# Binder edits along a strand of a Bombella apis GIY-YIG nuclease family protein

One arginine stands out on this GIY-YIG nuclease family protein from Bombella apis, offering both a positive charge and a long stem for packing beside an exposed strand. A 68-residue minibinder was edited against this site. Every complex was modeled, and every binding outcome is a prediction rather than a measurement.

Target: MPHPQTIEIFLPSGDPQSLRVASVVTRTVSLVEIPRSQLRLFLQRPEAGRVGLYFLFGEEDKTEQPKVYVGQTGKLGERLKQHNMGKDFWNRAVVAVTSKDVLTEVHARFLEVLSLRQAEAVGRYVLDNRQKGGDFPHMSPSMRAVCDELFETISILLTTLGYPVFKPVLEQFPLGEGQV

Starting binder: MADSIRLHLILRFGDPDEPPITVDVELDDDGVTYLGGDLDSDGDAENLPTPRQRAAARAFLADLRRRR

Backbone model:
């Protein structure tokens, strides 16, 4: 029996169409969802100076199919400024950070590879990335466990914000057999 | 089913004097199902969310439904 996840959505401006911050109450990961037009507001936040994983969301020009770019960086604000100048398809960014130095550069590189592989496998979004992840960086078992927990939390929060990029696609079948 | 997620959402606003609003939902491939919470019209007067809070929560849910 699934237990509900408790998720806090913080609306700094009070406007649900503005920058939003999402977190699972018992965990350290926060996602900041940033409308492209409000990048300036993000650049004023402390998260802009942090190491993190990020997602650029938009649509394909002709098909309007959902599109995502996945990246990681040592300095989120500077990287988003670069993409604001260099990529046209996206209208919202979502960045993943932690409240402490838990998410290091090695964690971010691992999560980028994992995200690219999972997004491609799920197929809900067209990937803008030219390379589809490459090899995982070497990790100890304890660092791998941290990354798995971070990825699970990031996936839940993305889905809650309306970006089910990692949620499997289920097909309807004529017989509604129970599944676990 | 394993393809649905139940969420207890706490929407907090930038004004620290404004209490949060809570909603319970279920997300699946078919959409977003409201399960209960502070959007119900039957709440107590002392703890009723403001019209602004209700509008923000409804807009959040509408946006989530649209992004599916």
């Amino acid at each position: 029996m699934p237990h509900p996840q408790t998720i806090e959505i913080f609306l700094p401006s009070g406007d649900p169409q503005s920058l939003r911050v999402a977190s699972v109450v018992t965990r350290t990961v926060s996602l900041v969802e940033i409308p492209r037009s409000q990048l300036r507001l993000f650049l004023q936040r402390p998260e802009a100076g942090r190491v993190g994983l990020y997602f650029l969301f938009g649509e394909e020009d002709k098909t309007e199919q959902p599109k995502v770019y996945v990246g990681q960086t040592g300095k989120l604000g500077e990287r988003l400024k670069q993409h604001n100048m260099g990529k046209d398809f996206w209208n919202r960014a979502v960045v993943a950070v932690t409240s402490k130095d838990v998410l290091t550069e090695v964690h971010a590189r691992f999560l980028e590879v994992l995200s690219l592989r999972q997004a491609e496998a799920v197929g809900r979004y067209v990937l803008d990335n030219r390379q589809k992840g490459g090899d995982f960086p070497h990790m100890s078992p304890s660092m791998r466990a941290v990354c798995d927990e971070l990825f699970e939390t990031i996936s839940i929060l993305l889905t809650t914000l309306g970006y089910p990029v990692f949620k499997p696609v289920l097909e309807q079948f004529p017989l509604g057999e129970g599944q676990v | 089913m394993a393809d649905s997620i139940r969420l207890h959402l706490i929407l907090r606003f930038g004004d620290p004097d404004e209490p949060p609003i809570t909603v319970d939902v279920e997300l699946d491939d078919d959409g977003v199902t409201y399960l209960g919470g502070d959007l119900d019209s039957d709440g107590d007067a002392e703890n009723l969310p403001t019209p602004r809070q209700r509008a923000a929560a409804r807009a959040f849910l509408a946006d989530l439904r649209r992004r599916r």

The binder's first strand paired with target Q5 through L11, while its helix lay against target P16, R20 and L161. Each trial edited the best binder so far, called the template.

Trial 1. L7→Y + I10→W gave a poorer predicted binder than the start. On the first strand, Y7 left target T160 and reached Q5 and I156, while W10 added packing on target E8 and V25. Binder R6 lost its backbone hydrogen bond to target Q5, suggesting that the bulkier rings disturbed the pairing.

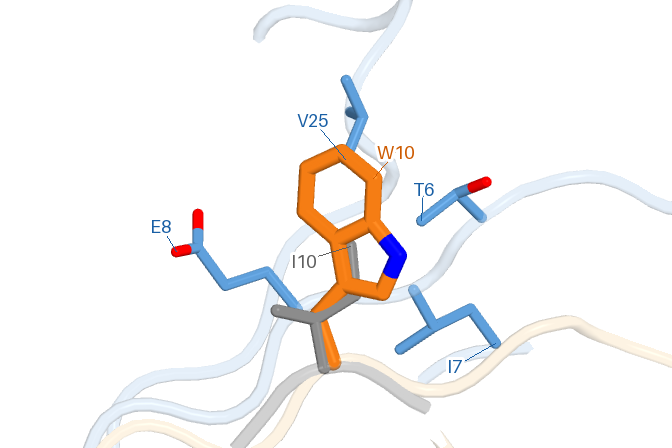
I10→W near target T6, I7, E8 and V25, with the old side chain gray, the new one orange and target residues blue. Each close-up shows one of several predicted models, with close polar atoms joined by dashes; the text counts only contacts that most of the models share.

Trial 2. H8→T + G14→P + V25→I scored above the start and became the template. T8, a residue well suited to strands, kept histidine's backbone bonds to target Q5 and I7. In the following loop, P14 traded glycine's backbone bond to target L11 for packing on target P12, S13 and G14. I25, on the second strand, made no lasting target contact. A stiffer loop may have helped, but no edit was tested alone.

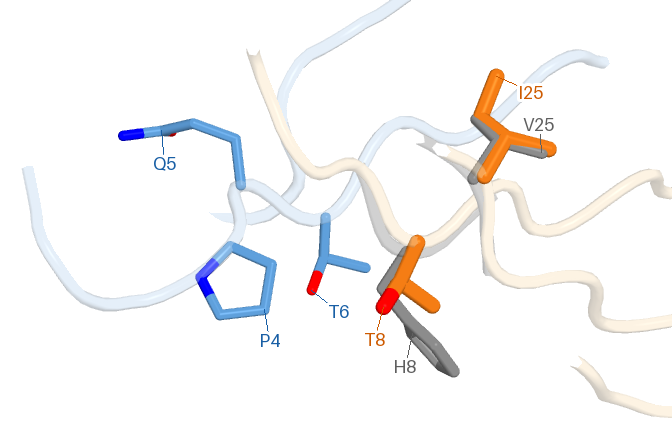
H8→T and V25→I, with target P4, Q5 and T6.

Trial 3. L27→F + L64→F scored far below the template. F27, on the second strand, packed on target T159 as leucine had. In the helix, L64 had only grazed target T159 through G162, whereas F64 rested on T160. Crowding is possible, but the contacts do not explain so large a drop.

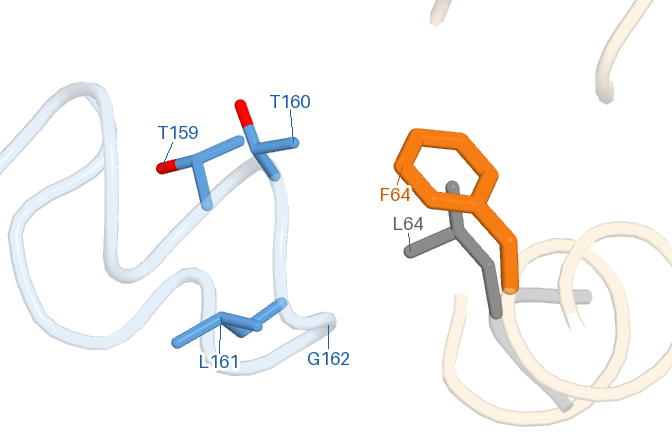
L64→F beside target T159, T160, L161 and G162.

Trial 4. I5→P + I10→E + L27→R made a poorer predicted binder. P5 lost isoleucine's packing on target K167, and R27 only brushed target T159, where leucine had packed. E10 kept its strand contacts but placed an acid near target E8. Lost packing or charge repulsion could each have contributed.

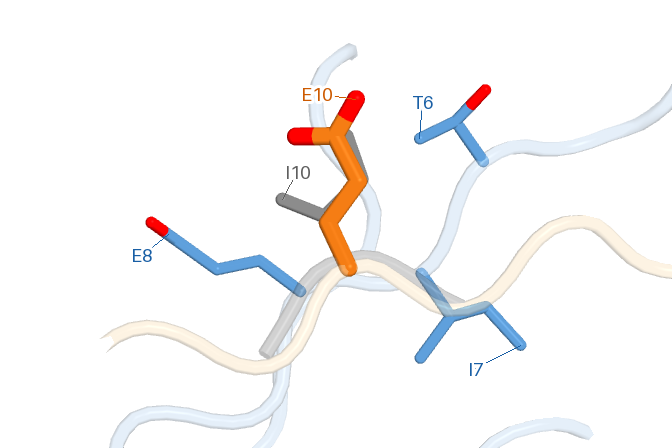
I10→E opposite target T6, I7 and E8.

Trial 5. I5→L + L11→F produced a better predicted binder, which became the template. At the start of the first strand, residue 5 moved from target K167 to T159. Further along, F11 packed on target I9, which leucine had hardly reached, and binder F60 gained contact with target L161. Together the edits probably filled the nonpolar interface more closely.

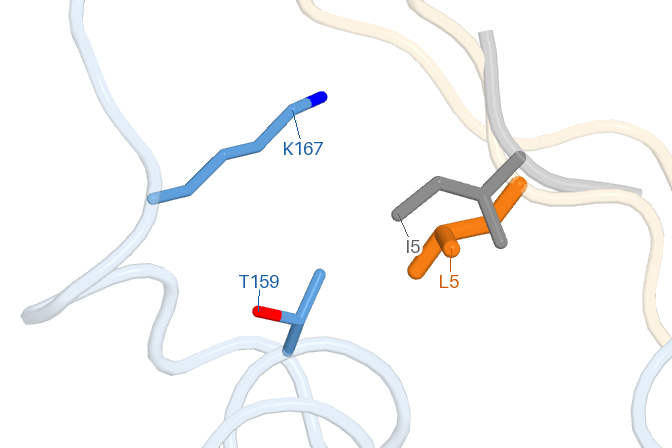
I5→L with target T159 and K167.

Trial 6. D15→N + D17→A + D44→E scored level with the template and was not kept. None of these loop positions held a steady target contact before or after, which would explain why their charge mattered little.

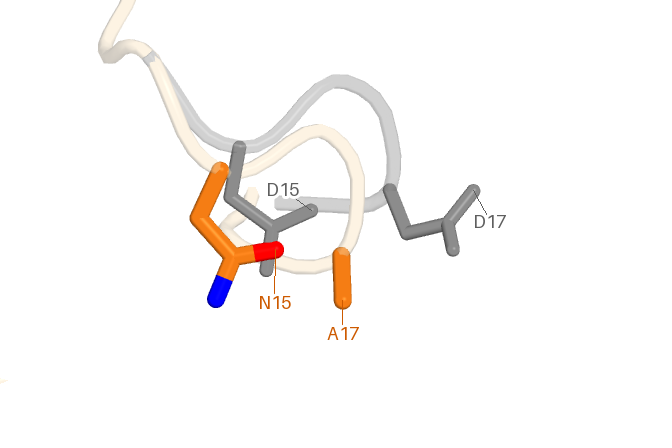
D15→N and D17→A, with no target residue close enough to be drawn.

Trial 7. With L7→D + F11→I + R12→W, the design scored below the template. D7 left target T160 to hydrogen bond with the backbone of target Q5, and I11 shifted from target I9 to L11. At the strand's end, W12 still packed on target E8 and F10, but a hydrogen bond replaced arginine's salt bridge to E8. Losses of both nonpolar packing and charge pairing were plausible causes.

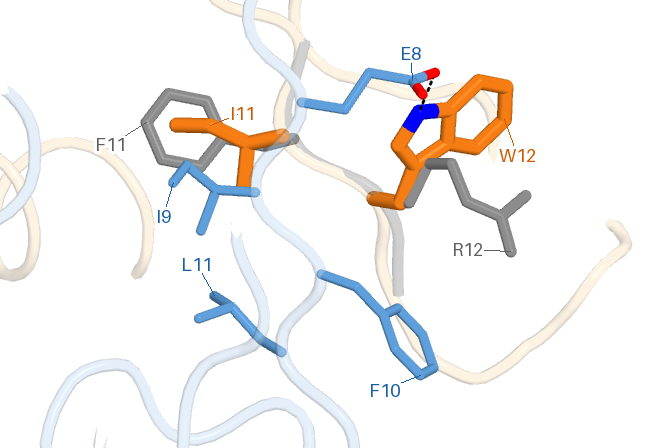
R12→W and F11→I against target E8, I9, F10 and L11.

Trial 8. R12→M + F60→W + R67→K was a poorer predicted binder. M12 preserved the packing and backbone bonds but could not form a salt bridge with target E8. In the helix, W60 gained target L11 and lost T160. K67 kept arginine's salt bridge to target E33 and hydrogen bonds to L161 and Y163, losing only packing on R92. The missing E8 bridge was one possible cause.

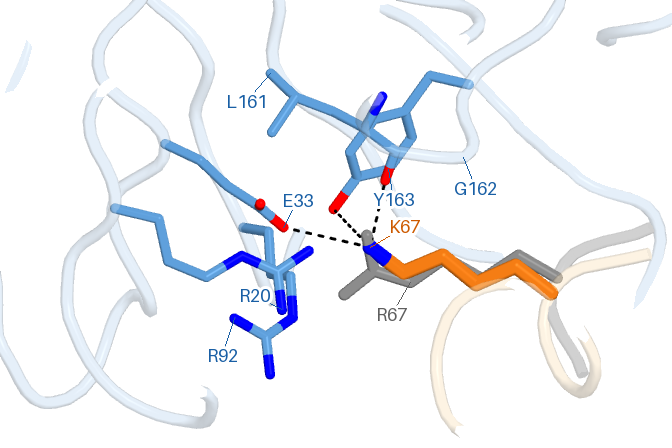
R67→K among target R20, E33, R92, L161, G162 and Y163.

Trial 9. L5→Q + L9→Y + P14→F scored far below the template. Polar Q5 gave up leucine's packing on target T159. Mid-strand, Y9 added contacts with target I9 and T160, including a hydrogen bond to the T160 backbone. F14 restored the backbone bond to target L11 but lost target S13 and G14. Binder R6 came away from target P4 and Q5, so the new bonds may have come at the expense of the strand's fit.

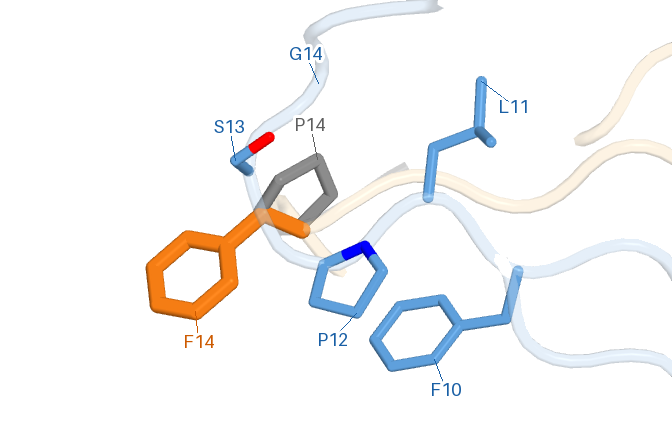
P14→F beside target F10 through G14.

Trial 10. L9→I + I10→Q + A59→D matched the template, which stayed in place. I9 packed on target I9 and T160 instead of I7, Q10 retained the strand contacts, and D59 in the helix met target P16 as alanine had. A similarly sized nonpolar residue at 9 and polar ones at 10 and 59 appeared tolerable.

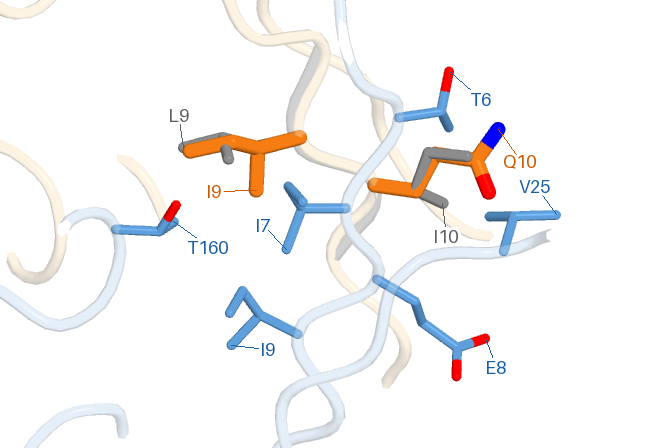
I10→Q and L9→I with target T6 through I9, V25 and T160.

Trial 11. L9→E + A56→F + R67→F yielded a far poorer predicted binder. E9 put a charge against target I7 and T160, and F56 in the helix reached target L11 as well as P16. F67 packed on target T159 and P164, abandoning arginine's salt bridge to E33 and hydrogen bonds to L161 and Y163. The binder shifted on the target, perhaps because it had both lost this polar anchor and gained a charge in a nonpolar patch.

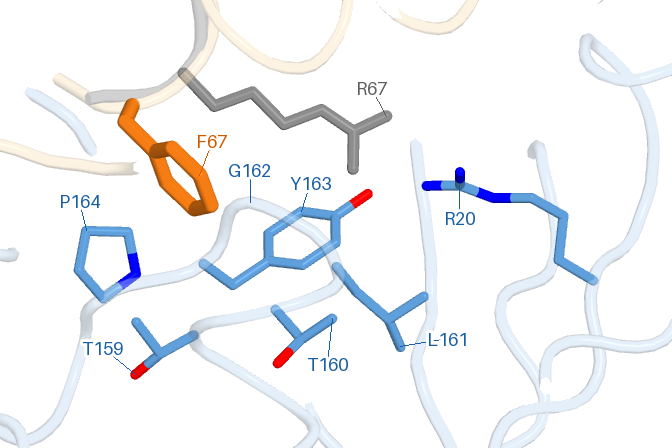
R67→F with target R20 and T159 through P164.

Trial 12. L7→E + P14→D scored below the template. E7 hydrogen bonded to target T160 and packed on I7, while D14 kept only target P12 of proline's partners. The new bond may not have repaid the cost of shielding an acid from water, or the loop may have loosened.

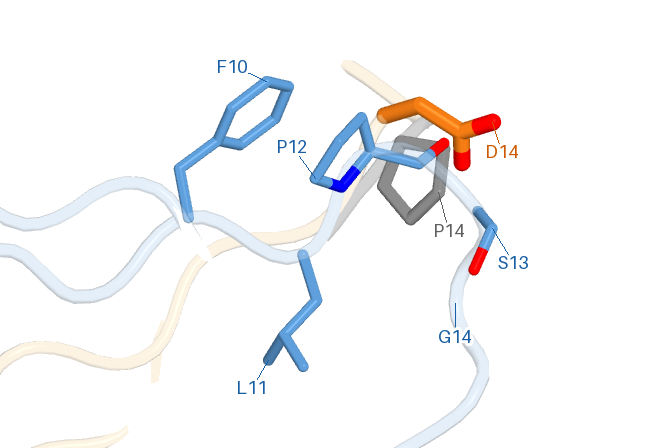
D14 in place of binder P14, near target F10 through G14.

Trial 13. L7→V + A56→L was a far poorer predicted binder. The shorter V7 touched target I7 instead of T160, while L56 reached target G14 as well as P16. Binder P14 lost target S13, and binder R6 lost target P4 and Q5. Less bulk on the strand and more on the helix may have unsettled the fit.

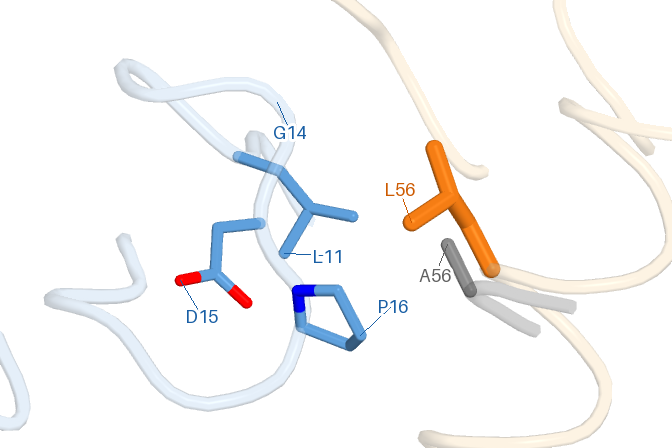
A56→L near target L11, G14, D15 and P16.

Trial 14. D3→Q + T8→R + D15→N scored about the same as the template and was set aside. Q3, near the binder's N-terminus, lost contact with target L170, and N15 stayed clear of the target. R8 kept threonine's backbone bonds and packing on target T6, suggesting that position 8 worked mainly through its backbone.

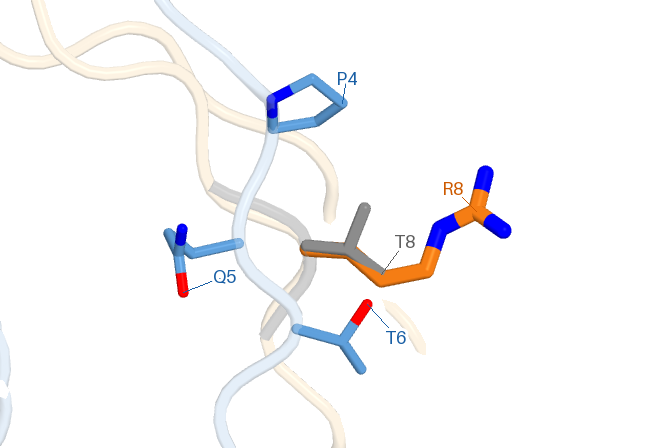
T8→R opposite target P4, Q5 and T6.

Trial 15. R6→Y + F11→V + D29→S scored below the template. Y6 added packing on target P2, but the smaller V11 left target I9 for L11. In the loop after the second strand, S29 lost aspartate's salt bridges to target R124 and K167. Either loss could have outweighed the added contact.

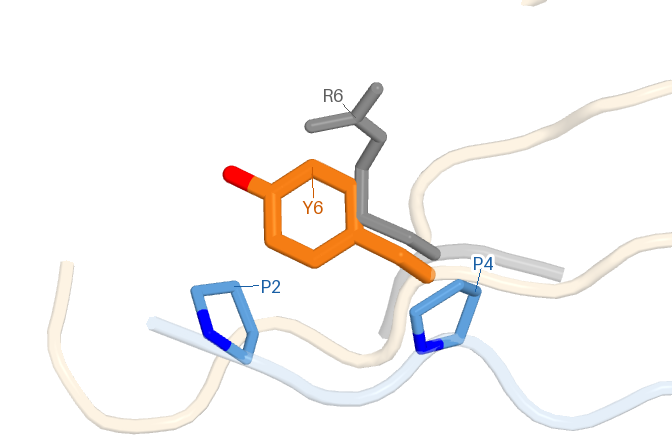
R6→Y beside target P2 and P4.

The best design came from trial 5 and carried I5→L + H8→T + L11→F + G14→P + V25→I. It was a far better predicted binder than the start, with a confidently modeled interface.

Final binder: MADSLRLTLIFRFPDPDEPPITVDIELDDDGVTYLGGDLDSDGDAENLPTPRQRAAARAFLADLRRRR

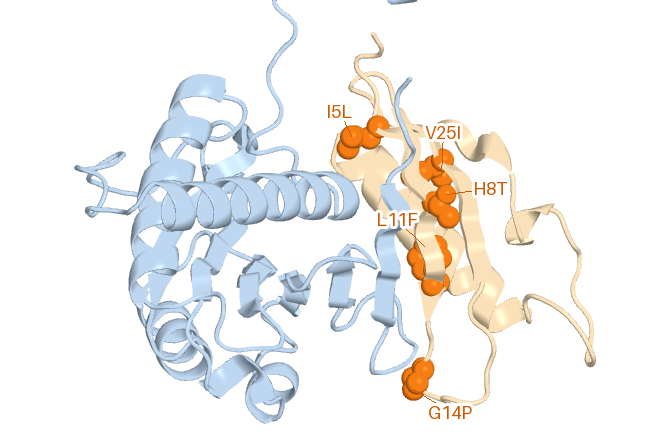
The final complex, with the target pale blue, the binder pale orange and side chains that differ from the start as orange spheres.

The predictions favored a binder strand paired with target Q5 through L11 and backed by closely fitting nonpolar side chains. These were leucines at binder 5, 7 and 27 against target T159 and T160, leucine or isoleucine at 9, and phenylalanine at 11 against target I9. Proline at binder 14 met the target's P12 loop, and in the helix A56 lay on target P16 while F60 covered I9, R20 and L161. Around this core, the favored design paired binder R12 with target E8, D29 with target R124 and K167, D63 with target R20, and R67 with target E33.

Binder positions 8, 15, 17, 44 and 59 appeared more forgiving. Since all edits came in groups, the cautions are inferences: the predictions disfavored acids or tyrosine at binder 7 and 9, smaller side chains at 7 and 11, added bulk at 56 and 64, and replacing P14 or the charges at 12, 29 and 67.